Q: What is the target?

A: It is an acylphosphatase from Apocrita, the group that includes wasps, bees and ants, and the sequence may cover just one domain. The binder is an antibody Fv. The structures and outcomes here are all predictions, with no measured affinities behind them.

Q: The target sequence is MQAVDDPLCREPLISVEFEVFGKVQGVYFPKYVKDICLQLKICGWVKNSKTGTILGKMQGPRALVDQMAQWLTSVGSPGSEIHHCEFTNWETVTKQQYQGFMIRF

The starting Fv is VH: EVQLVQSGAEVKKPGSSVKVSCKASGGYFRLATDSWVRQAPGQGLEWMGGYIPLFGKANYAQKFQGRVTITADESTSTAYMELSSLRSEDTAVYYCARLEYITTSSGGVGYIKGFYWGQGTLVTVSS VL: DIQMTQSPSSLSASVGDRVTITCRASQSVYFFLNWYQQKPGKAPKLLIYDATKLESGVPSRFSGSGSGTDFTLTISSLQPEDFATYYCQQILSVPWTFGQGTKLEIK

Modelled complex:
């Protein structure tokens, strides 16, 4: 019987960096990202960049990171206007490398 | 496993709307991402939009923005796609599709469990 | 939007042949690429996910390779039931675009 454990139950967590472009500052975007990621137990950080974008990094289970990436691309904080979102440095990690989720600066 | 059962074929007049349903059986709703994909006769697959259950929000391909509405009813595990202002080039088979992820009793959420397709719904738009 | 380009658009091959189909993304999609098989009148069926991982129940003659922008689907020994159209799809970012398809005909 193979129902006890997934033989690949050590499936890697996903790590990704993101940059959100548009009218995305001054609309509490980092606060929304932090609150959502804490609730989903996605670790990492987010900040307002000097060039007017939102920058960050997130790590967590594939299903949650995938849906958060769609939120960053298509939804955003209320009042935001997202023109596009770039995702870079996709990789698998064996464990989450940050304690919780923090706004930086 | 997960089965996706779509509503039946429809014949529509230009300018009208169609609403296609997709009922899922089995699986976990919140650990899935749904898509709507269409295929015109003799043509390839075209992604129309999707639904993000964690946020209760839809997203749309730019081509369909303003004409398509994607919703879901979590209590019945049913997704809906409504396409308005129909024209003859909207004649196609419309598919719902679901990407599901594995969960384990140890709390792991990891890799793709499966990618499931409904049987398709033919929508014919003719005068 | 990320555009996906498949090559060739169609091909003919004999039972037992090794067949390769390529898919190129307009920008890196890392490993977020799926391959599907579609037979006439049927819904698509997942063959390969995350560029290289074989879906459960899919014969081992199917394999995927590549990452970034260039991906390949290989059928190591073509069988009569492999007559179908094959699609790649990126799932990195919405819209989750498909390649235009590759029609594989058995001689």
């Amino acid at each position: 019987m193979q129902a006890v454990d997934d033989p690949l139950c050590r499936e890697p967590l996903i790590s990704v960096e993101f940059e959100v472009f548009g009218k995305v500052q001054g609309v509490y975007f980092p606060k929304y990202v932090k609150d959502i990621c804490l609730q989903l137990k996605i670790c990492g950080w987010v900040k307002n960049s000097k060039t007017g974008t939102i920058l960050g990094k997130m790590q967590g289970p594939r299903a949650l990171v995938d849906q958060m990436a769609q939120w960053l691309t298509s939804v955003g904080s209320p009042g935001s206007e997202i023109h596009h979102c770039e995702f870079t440095n996709w990789e698998t990690v064996t464990k989450q490398q940050y304690q919780g989720f923090m706004i930086r600066f | 496993e997960v089965q996706l059962v779509q509503s039946g074929a429809e014949v529509k007049k230009p300018g009208s709307s169609v609403k296609v349903s997709c009922k899922a059986s089995g699986g976990y709703f919140r650990l899935a991402t749904d898509s709507w994909v269409r295929q015109a006769p003799g043509q390839g697959l075209e992604w129309m939009g999707g639904y993000i259950p964690l946020f209760g929000k839809a997203n749309y391909a730019q081509k369909f923005q303003g004409r398509v509405t994607i919703t879901a009813d979590e209590s019945t595990s049913t997704a809906y796609m409504e396409l308005s202002s129909l024209r003859s080039e909207d004649t196609a088979v419309y598919y719902c599709a679901r990407l599901e992820y594995i969960t384990t009793s140890s709390g792991g959420v990891g890799y793709i469990k499966g990618f499931y397709w409904g049987q398709g719904t033919l929508v014919t738009v003719s005068s | 939007d990320i555009q996906m380009t498949q090559s060739p658009s169609s091909l003919s091959a004999s039972v037992g042949d090794r067949v390769t189909i390529t898919c190129r993304a307009s920008q890196s999609v890392y490993f977020f690429l799926n391959w599907y098989q579609q037979k006439p009148g049927k819904a698509p069926k997942l063959l390969i996910y995350d560029a290289t991982k074989l879906e459960s129940g899919v014969p081992s003659r199917f394999s995927g390779s590549g990452s970034g922008t260039d991906f390949t689907l290989t059928i190591s020994s073509l069988q009569p039931e492999d007559f179908a159209t094959y699609y790649c799809q990126q799932i990195l970012s919405v819209p989750w675009t498909f390649g235009q398809g590759t029609k594989l005909e058995i001689k």

Where does it sit?

A: Mostly along the target helix running from about R62 to V75, with further contacts at I36, L40 and around W90. HC and LC mark the antibody's heavy and light chains, and unlabelled residues belong to the target. Numbering is sequential along each chain.

Q: HC Y111, in CDR-H3, only grazes E11. What does HC Y111E do?

A: Predicted binding is stronger, and this variant becomes the current lead. The glutamate merely brushes P12, so its contacts do not explain the gain.

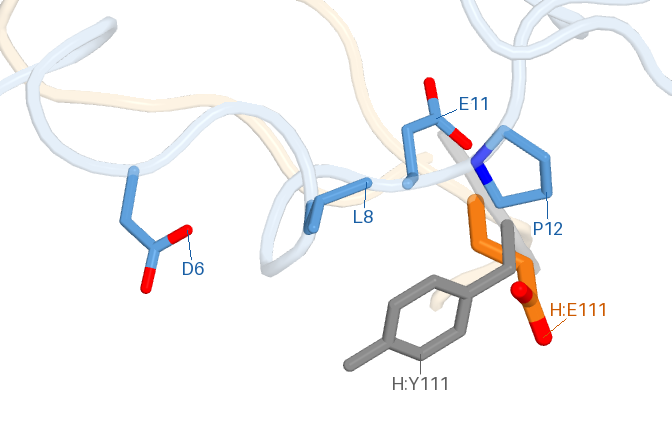
HC Y111E beside D6, L8, E11 and P12, with the old side chain gray, the new one orange and target residues blue. Each close-up shows one of several predicted models, with close polar atoms joined by dashes; the text counts only contacts that most of the models share.

Q: HC I52, in CDR-H2, rests against Q67 and Q70. What about HC I52L?

A: It ranks about the same, so the current lead stays. Leucine keeps Q70 but lets go of Q67, which suggests that either aliphatic shape suffices.

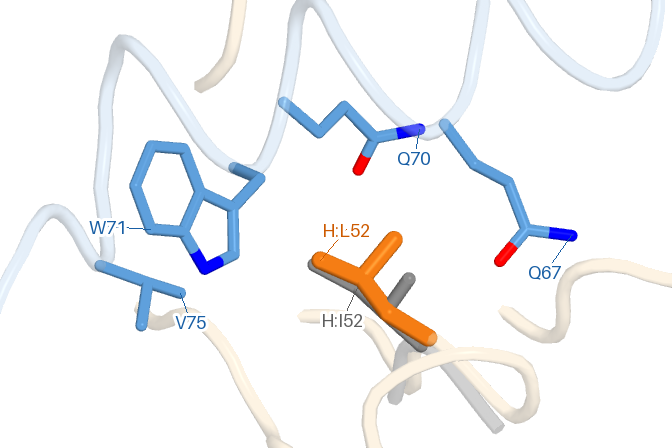
HC I52L with Q67, Q70, W71 and V75.

Q: In CDR-H1, HC T33 lightly touches Q67 and Q70. How does HC T33K fare?

A: It is far less likely to bind, by the model, and is dropped. No reliable placement emerges. Possibly a long, charged side chain cannot fit so near the helix.

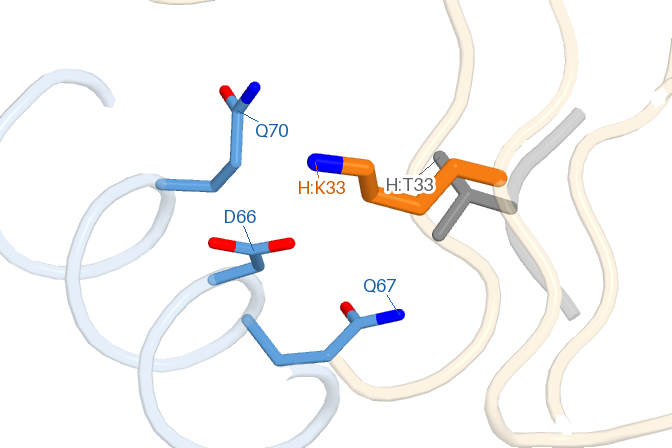
HC T33K near D66, Q67 and Q70.

Q: HC L54R replaces a CDR-H2 leucine lying against Q67. What happens?

A: Predicted binding is much weaker, so leucine stays. The variant's position on the target is uncertain, but this loop tip faces a largely hydrophobic patch, where burying a charge is probably costly.

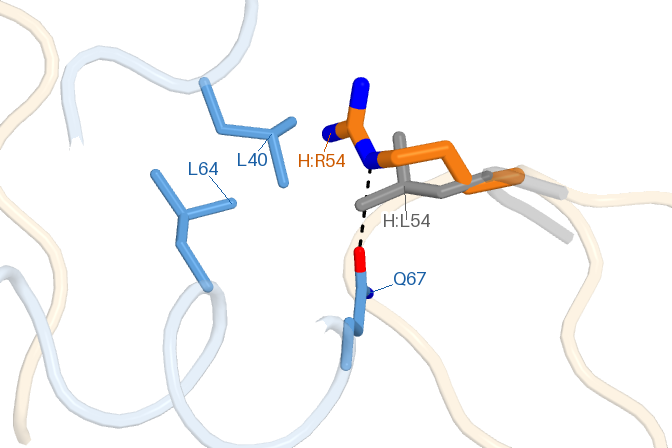
HC L54R with L40, L64 and Q67.

Q: HC V109, in CDR-H3, sits against A63. What comes of HC V109G?

A: It ranks better and is carried forward as the current lead. Glycine just skims P61, R62 and A63, while LC F32 comes off R62 and LC V94 off Q70. With less packing overall, the benefit may come from a loop that bends more freely or has more room.

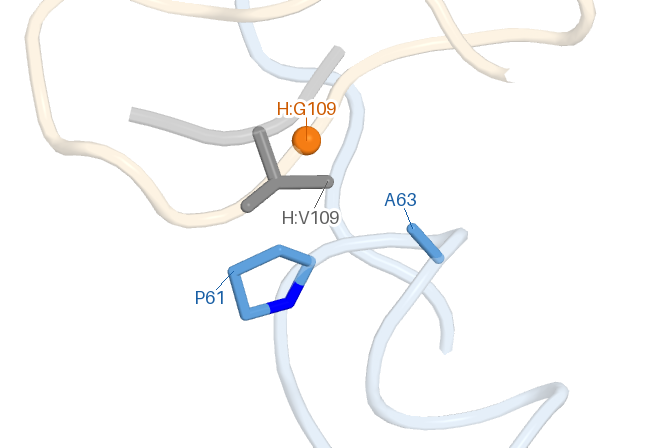
HC V109G beside P61 and A63.

Q: And HC G109L, in place of that light touch on P61, R62 and A63?

A: The mutation is predicted to be harmful and is not kept. Leucine nestles against A63 and L64, and LC F32 regains R62, but HC Y101 no longer lies on D66. Bulk here may push a more useful contact out of place.

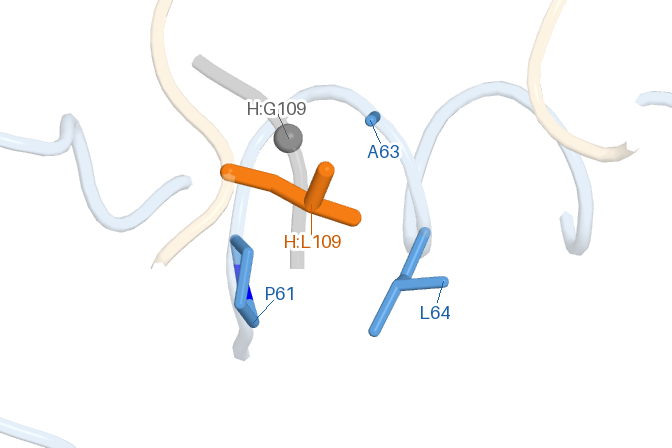
HC G109L with P61, A63 and L64.

Q: HC A32, in CDR-H1, has a backbone hydrogen bond to Q67. Does HC A32S matter?

A: It is predicted to be harmless but no help, so alanine stays. Serine makes the same bond, as expected when the main chain supplies it.

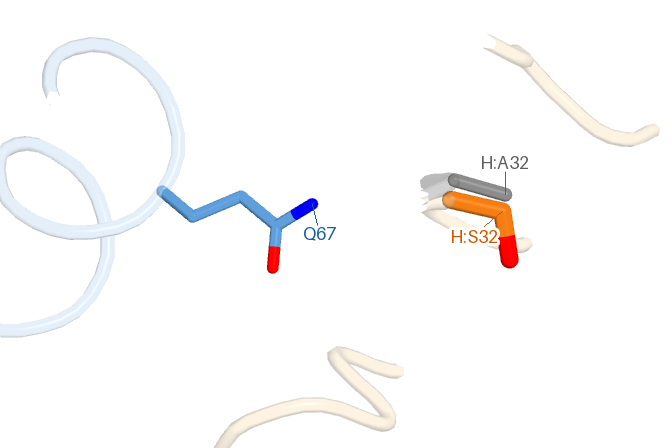
HC A32S next to Q67.

Q: HC Y101, in CDR-H3, lies across R62, A63 and D66 and hydrogen bonds to D66. What about HC Y101W?

A: Predicted binding is weaker, and tyrosine is retained. Tryptophan still covers R62 and A63, and LC F32 picks up R62, but both the bond and the packing with D66 disappear. Tyrosine's smaller ring and hydroxyl seem better matched to that aspartate.

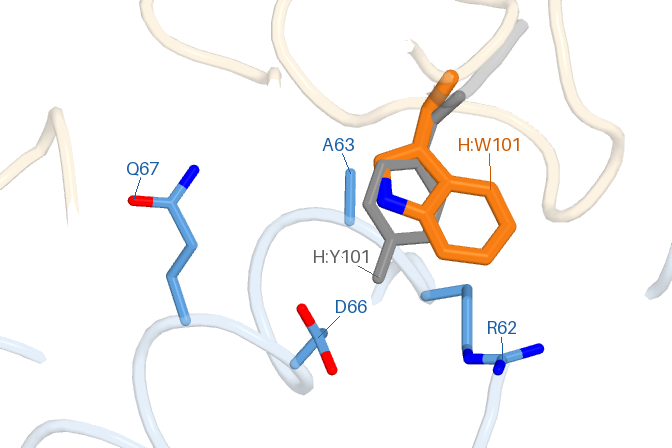
HC Y101W among R62, A63, D66 and Q67.

Q: LC D50, in CDR-L2, forms a salt bridge with R62. How does LC D50S do?

A: It ranks far worse and is discarded. The complex has no dependable predicted arrangement. Serine is short and neutral, so losing the charge pair is the likely cause.

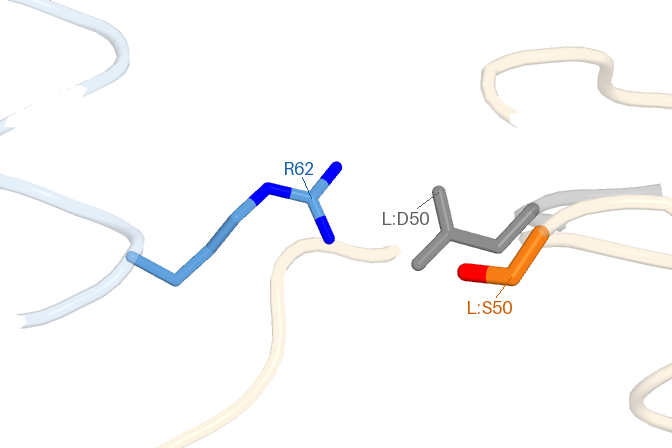
LC D50S near R62, with the variant laid onto the earlier design's pose.

Q: HC G110, in CDR-H3, brushes R10, P12, R62 and A63. What follows from HC G110Y?

A: By the model, it is much less likely to bind, so glycine stays. The ring settles on P61 and A63, and the Fv shifts. HC L54 gains a backbone hydrogen bond to Q67 and LC F32 meets R62, but HC Y101 loses its packing on D66. The loop probably cannot take the ring without disturbing the fit.

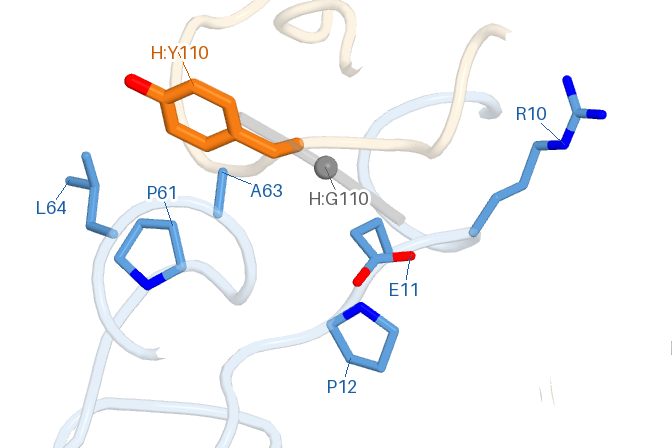
HC G110Y with R10, E11, P12, P61, A63 and L64.

Q: HC G109 still only skims P61, R62 and A63. What about HC G109Y?

A: This ranks worse, and the current lead stands. Tyrosine adds a backbone hydrogen bond to E11 and leans on A63 and L64, while LC F32 contacts R62. Since valine, leucine and tyrosine all trail glycine, the loop's shape may matter more here than added contact.

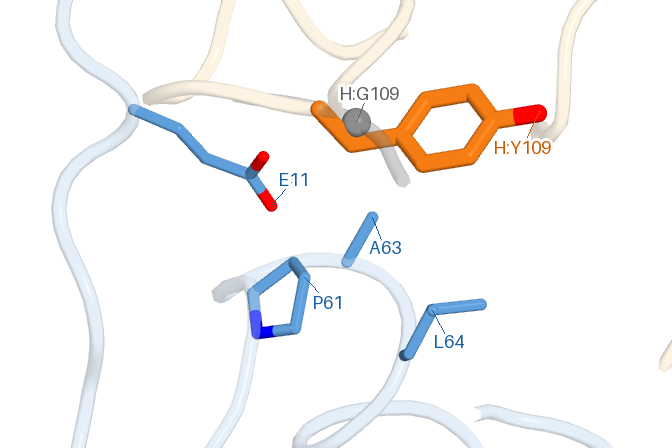
HC G109Y near E11, P61, A63 and L64.

Q: LC V94, in CDR-L3, has only glancing contact with Q70, T73 and S74. What does LC V94F bring?

A: Stronger predicted binding makes it the current lead. Phenylalanine lies against Q70 and S74, with a backbone hydrogen bond to S74. LC Y30 now packs on F87 and bonds to its backbone, and HC T103 forms a main-chain bond with D5. Meanwhile HC I52 leaves Q67, HC F55 leaves M68 and HC K57 leaves V75. The ring plausibly fills space along the helix that valine cannot reach.

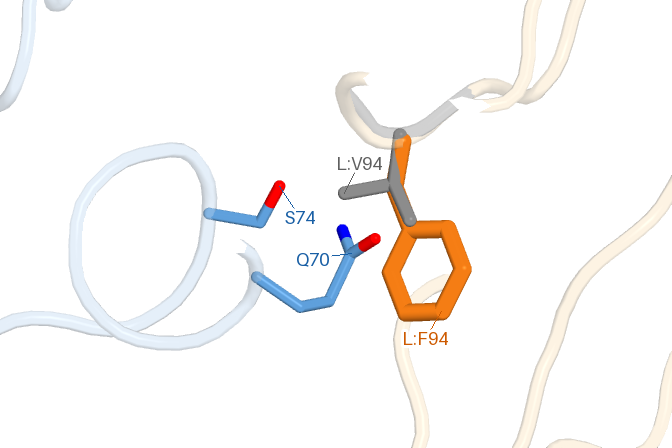
LC V94F with Q70 and S74, the old binder laid onto the new pose.

Q: LC W96, in the same loop, presses against Q70 and hydrogen bonds to it. How does LC W96Y compare?

A: Predicted binding is far weaker, so tryptophan stays. No trustworthy pose is found. Tyrosine may be unable to reproduce both the indole's broad face and the position of its hydrogen bond donor.

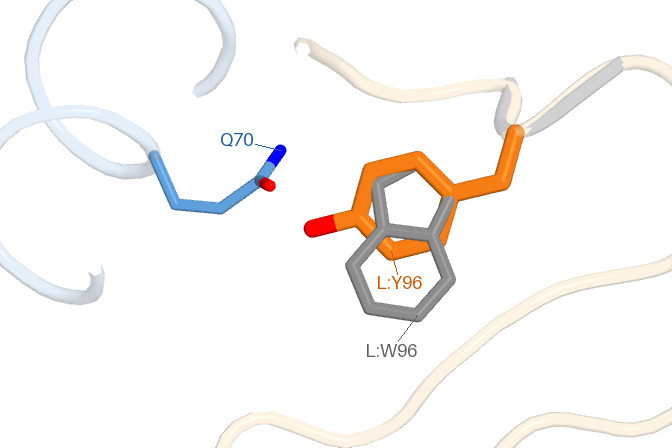
LC W96Y near Q70, with the variant laid onto the earlier design's pose.

Q: LC S93, also in CDR-L3, rests on T73. What about LC S93K?

A: The ranking is essentially unchanged, and the mutation is not adopted. Lysine keeps the T73 contact, but the Fv moves. HC K113 forms a salt bridge with D66 while nearing the like-charged R62, HC Y101 trades its D66 hydrogen bond for packing on Q67, and HC T103 loses its bonds to D5. These changes may roughly cancel.

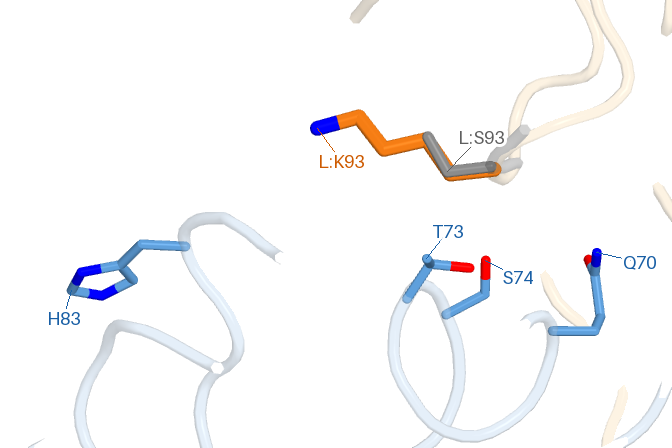
LC S93K with Q70, T73, S74 and H83.

Q: Back at the salt bridge between LC D50 and R62, what does LC D50Q do?

A: It is predicted to be very harmful and is set aside. Glutamine hydrogen bonds to D66 instead, in a shifted pose. LC Y30 gains packing on W90, but HC Y101 loses its hold on D66 and HC T103 its main-chain bond with D5. A neutral amide apparently cannot stand in for the charge.

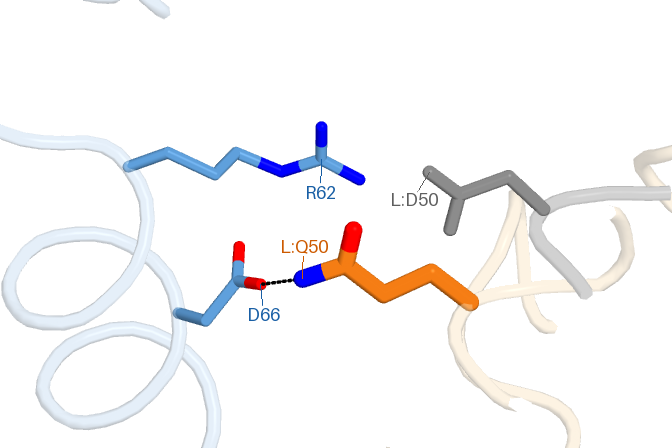
LC D50Q with R62 and D66.

Q: HC G110 now grazes R62 and A63. How does HC G110R turn out?

A: It ranks worse and is not kept. Arginine bonds to the V4 backbone but lies against R10, another positive residue. The pose changes: HC I102 meets P7 and L8 and HC Y101 meets Q67, while the bonds from HC Y101 to D66 and HC T103 to D5 go. Repulsion may contribute, though tyrosine's result suggests that bulk itself is unwelcome.

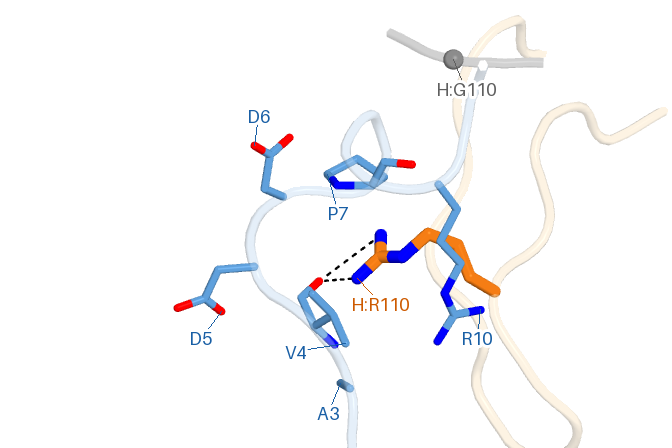
HC G110R near A3 through P7 and R10, the old binder laid onto the new pose.

Q: And LC D50L, replacing the aspartate paired with R62?

A: The model makes it far less likely to bind, so aspartate remains. Its placement is unresolved. Leucine, like serine and glutamine, lacks the negative charge that R62 seems to need.

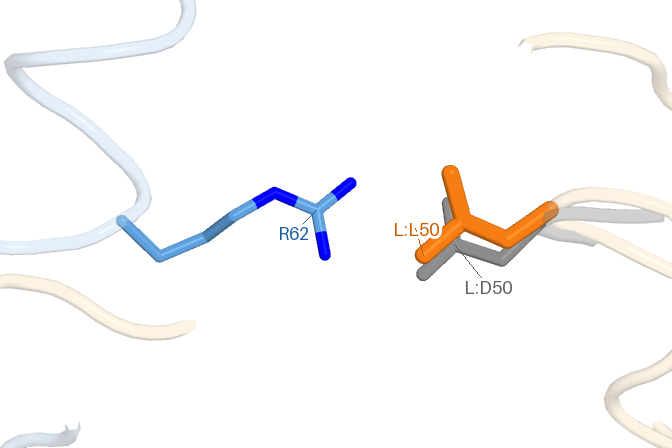
LC D50L near R62, with the variant laid onto the earlier design's pose.

Q: HC I112, in CDR-H3, makes slight contact with R62. What is the effect of HC I112T?

A: It is predicted to be helpful and becomes the current lead. Threonine only brushes E11, and the Fv resettles. HC K113 pairs with D66, though close to R62, and HC Y101 gains Q67 while losing its D66 hydrogen bond. HC I52 leaves Q70, and HC T103 loses its main-chain bond with D5. A smaller, polar residue may suit these charged surroundings, but LC S93K causes similar rearrangements without benefit, so the reason is unclear.

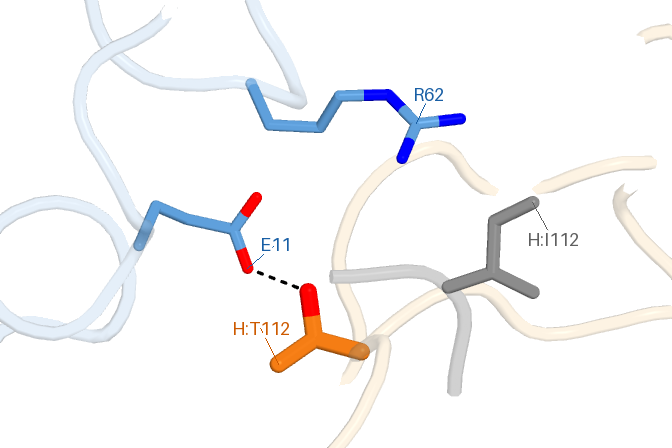
HC I112T with E11 and R62.

Q: Which design is best overall?

A: The one combining HC V109G, HC Y111E, HC I112T and LC V94F. It ranks far better than the start and has a confidently predicted interface, in which HC E111 joins LC D50 in forming a salt bridge with R62.

Its sequence is VH: EVQLVQSGAEVKKPGSSVKVSCKASGGYFRLATDSWVRQAPGQGLEWMGGYIPLFGKANYAQKFQGRVTITADESTSTAYMELSSLRSEDTAVYYCARLEYITTSSGGGGETKGFYWGQGTLVTVSS VL: DIQMTQSPSSLSASVGDRVTITCRASQSVYFFLNWYQQKPGKAPKLLIYDATKLESGVPSRFSGSGSGTDFTLTISSLQPEDFATYYCQQILSFPWTFGQGTKLEIK

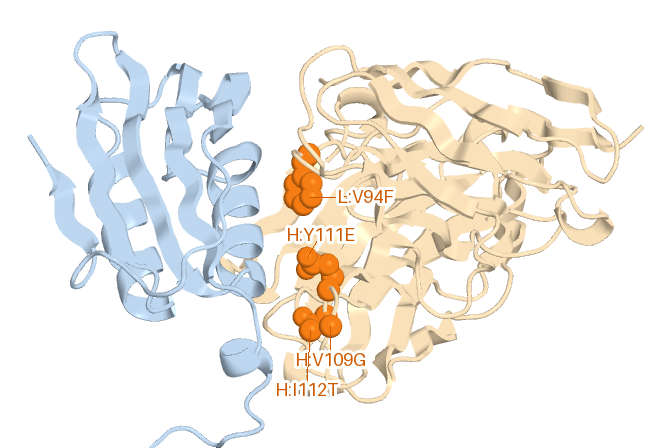
The whole final complex, with the target pale blue, the binder pale orange and side chains that differ from the start as orange spheres.

Q: What does this target want from a binder?

A: The predictions favor negative charge facing R62, above all at LC 50, with glutamate at HC 111 as a further partner. Along the helix they favor aromatics: tyrosine at HC 101 against D66, tryptophan at LC 96 on Q70, and phenylalanine at LC 94 on Q70 and S74. Hydrophobic HC L54 and HC F55 cover I36, L40 and W71, while CDR-L1 aromatics cover F87 and W90, although of these only HC 54 is varied here. In CDR-H3, glycine is preferred at HC 109 and 110, and threonine over isoleucine at HC 112.

They disfavor removing the charge at LC 50, swapping the aromatics at HC 101 or LC 96, adding bulk at the two glycines, and putting long positive side chains at HC 33 or HC 54.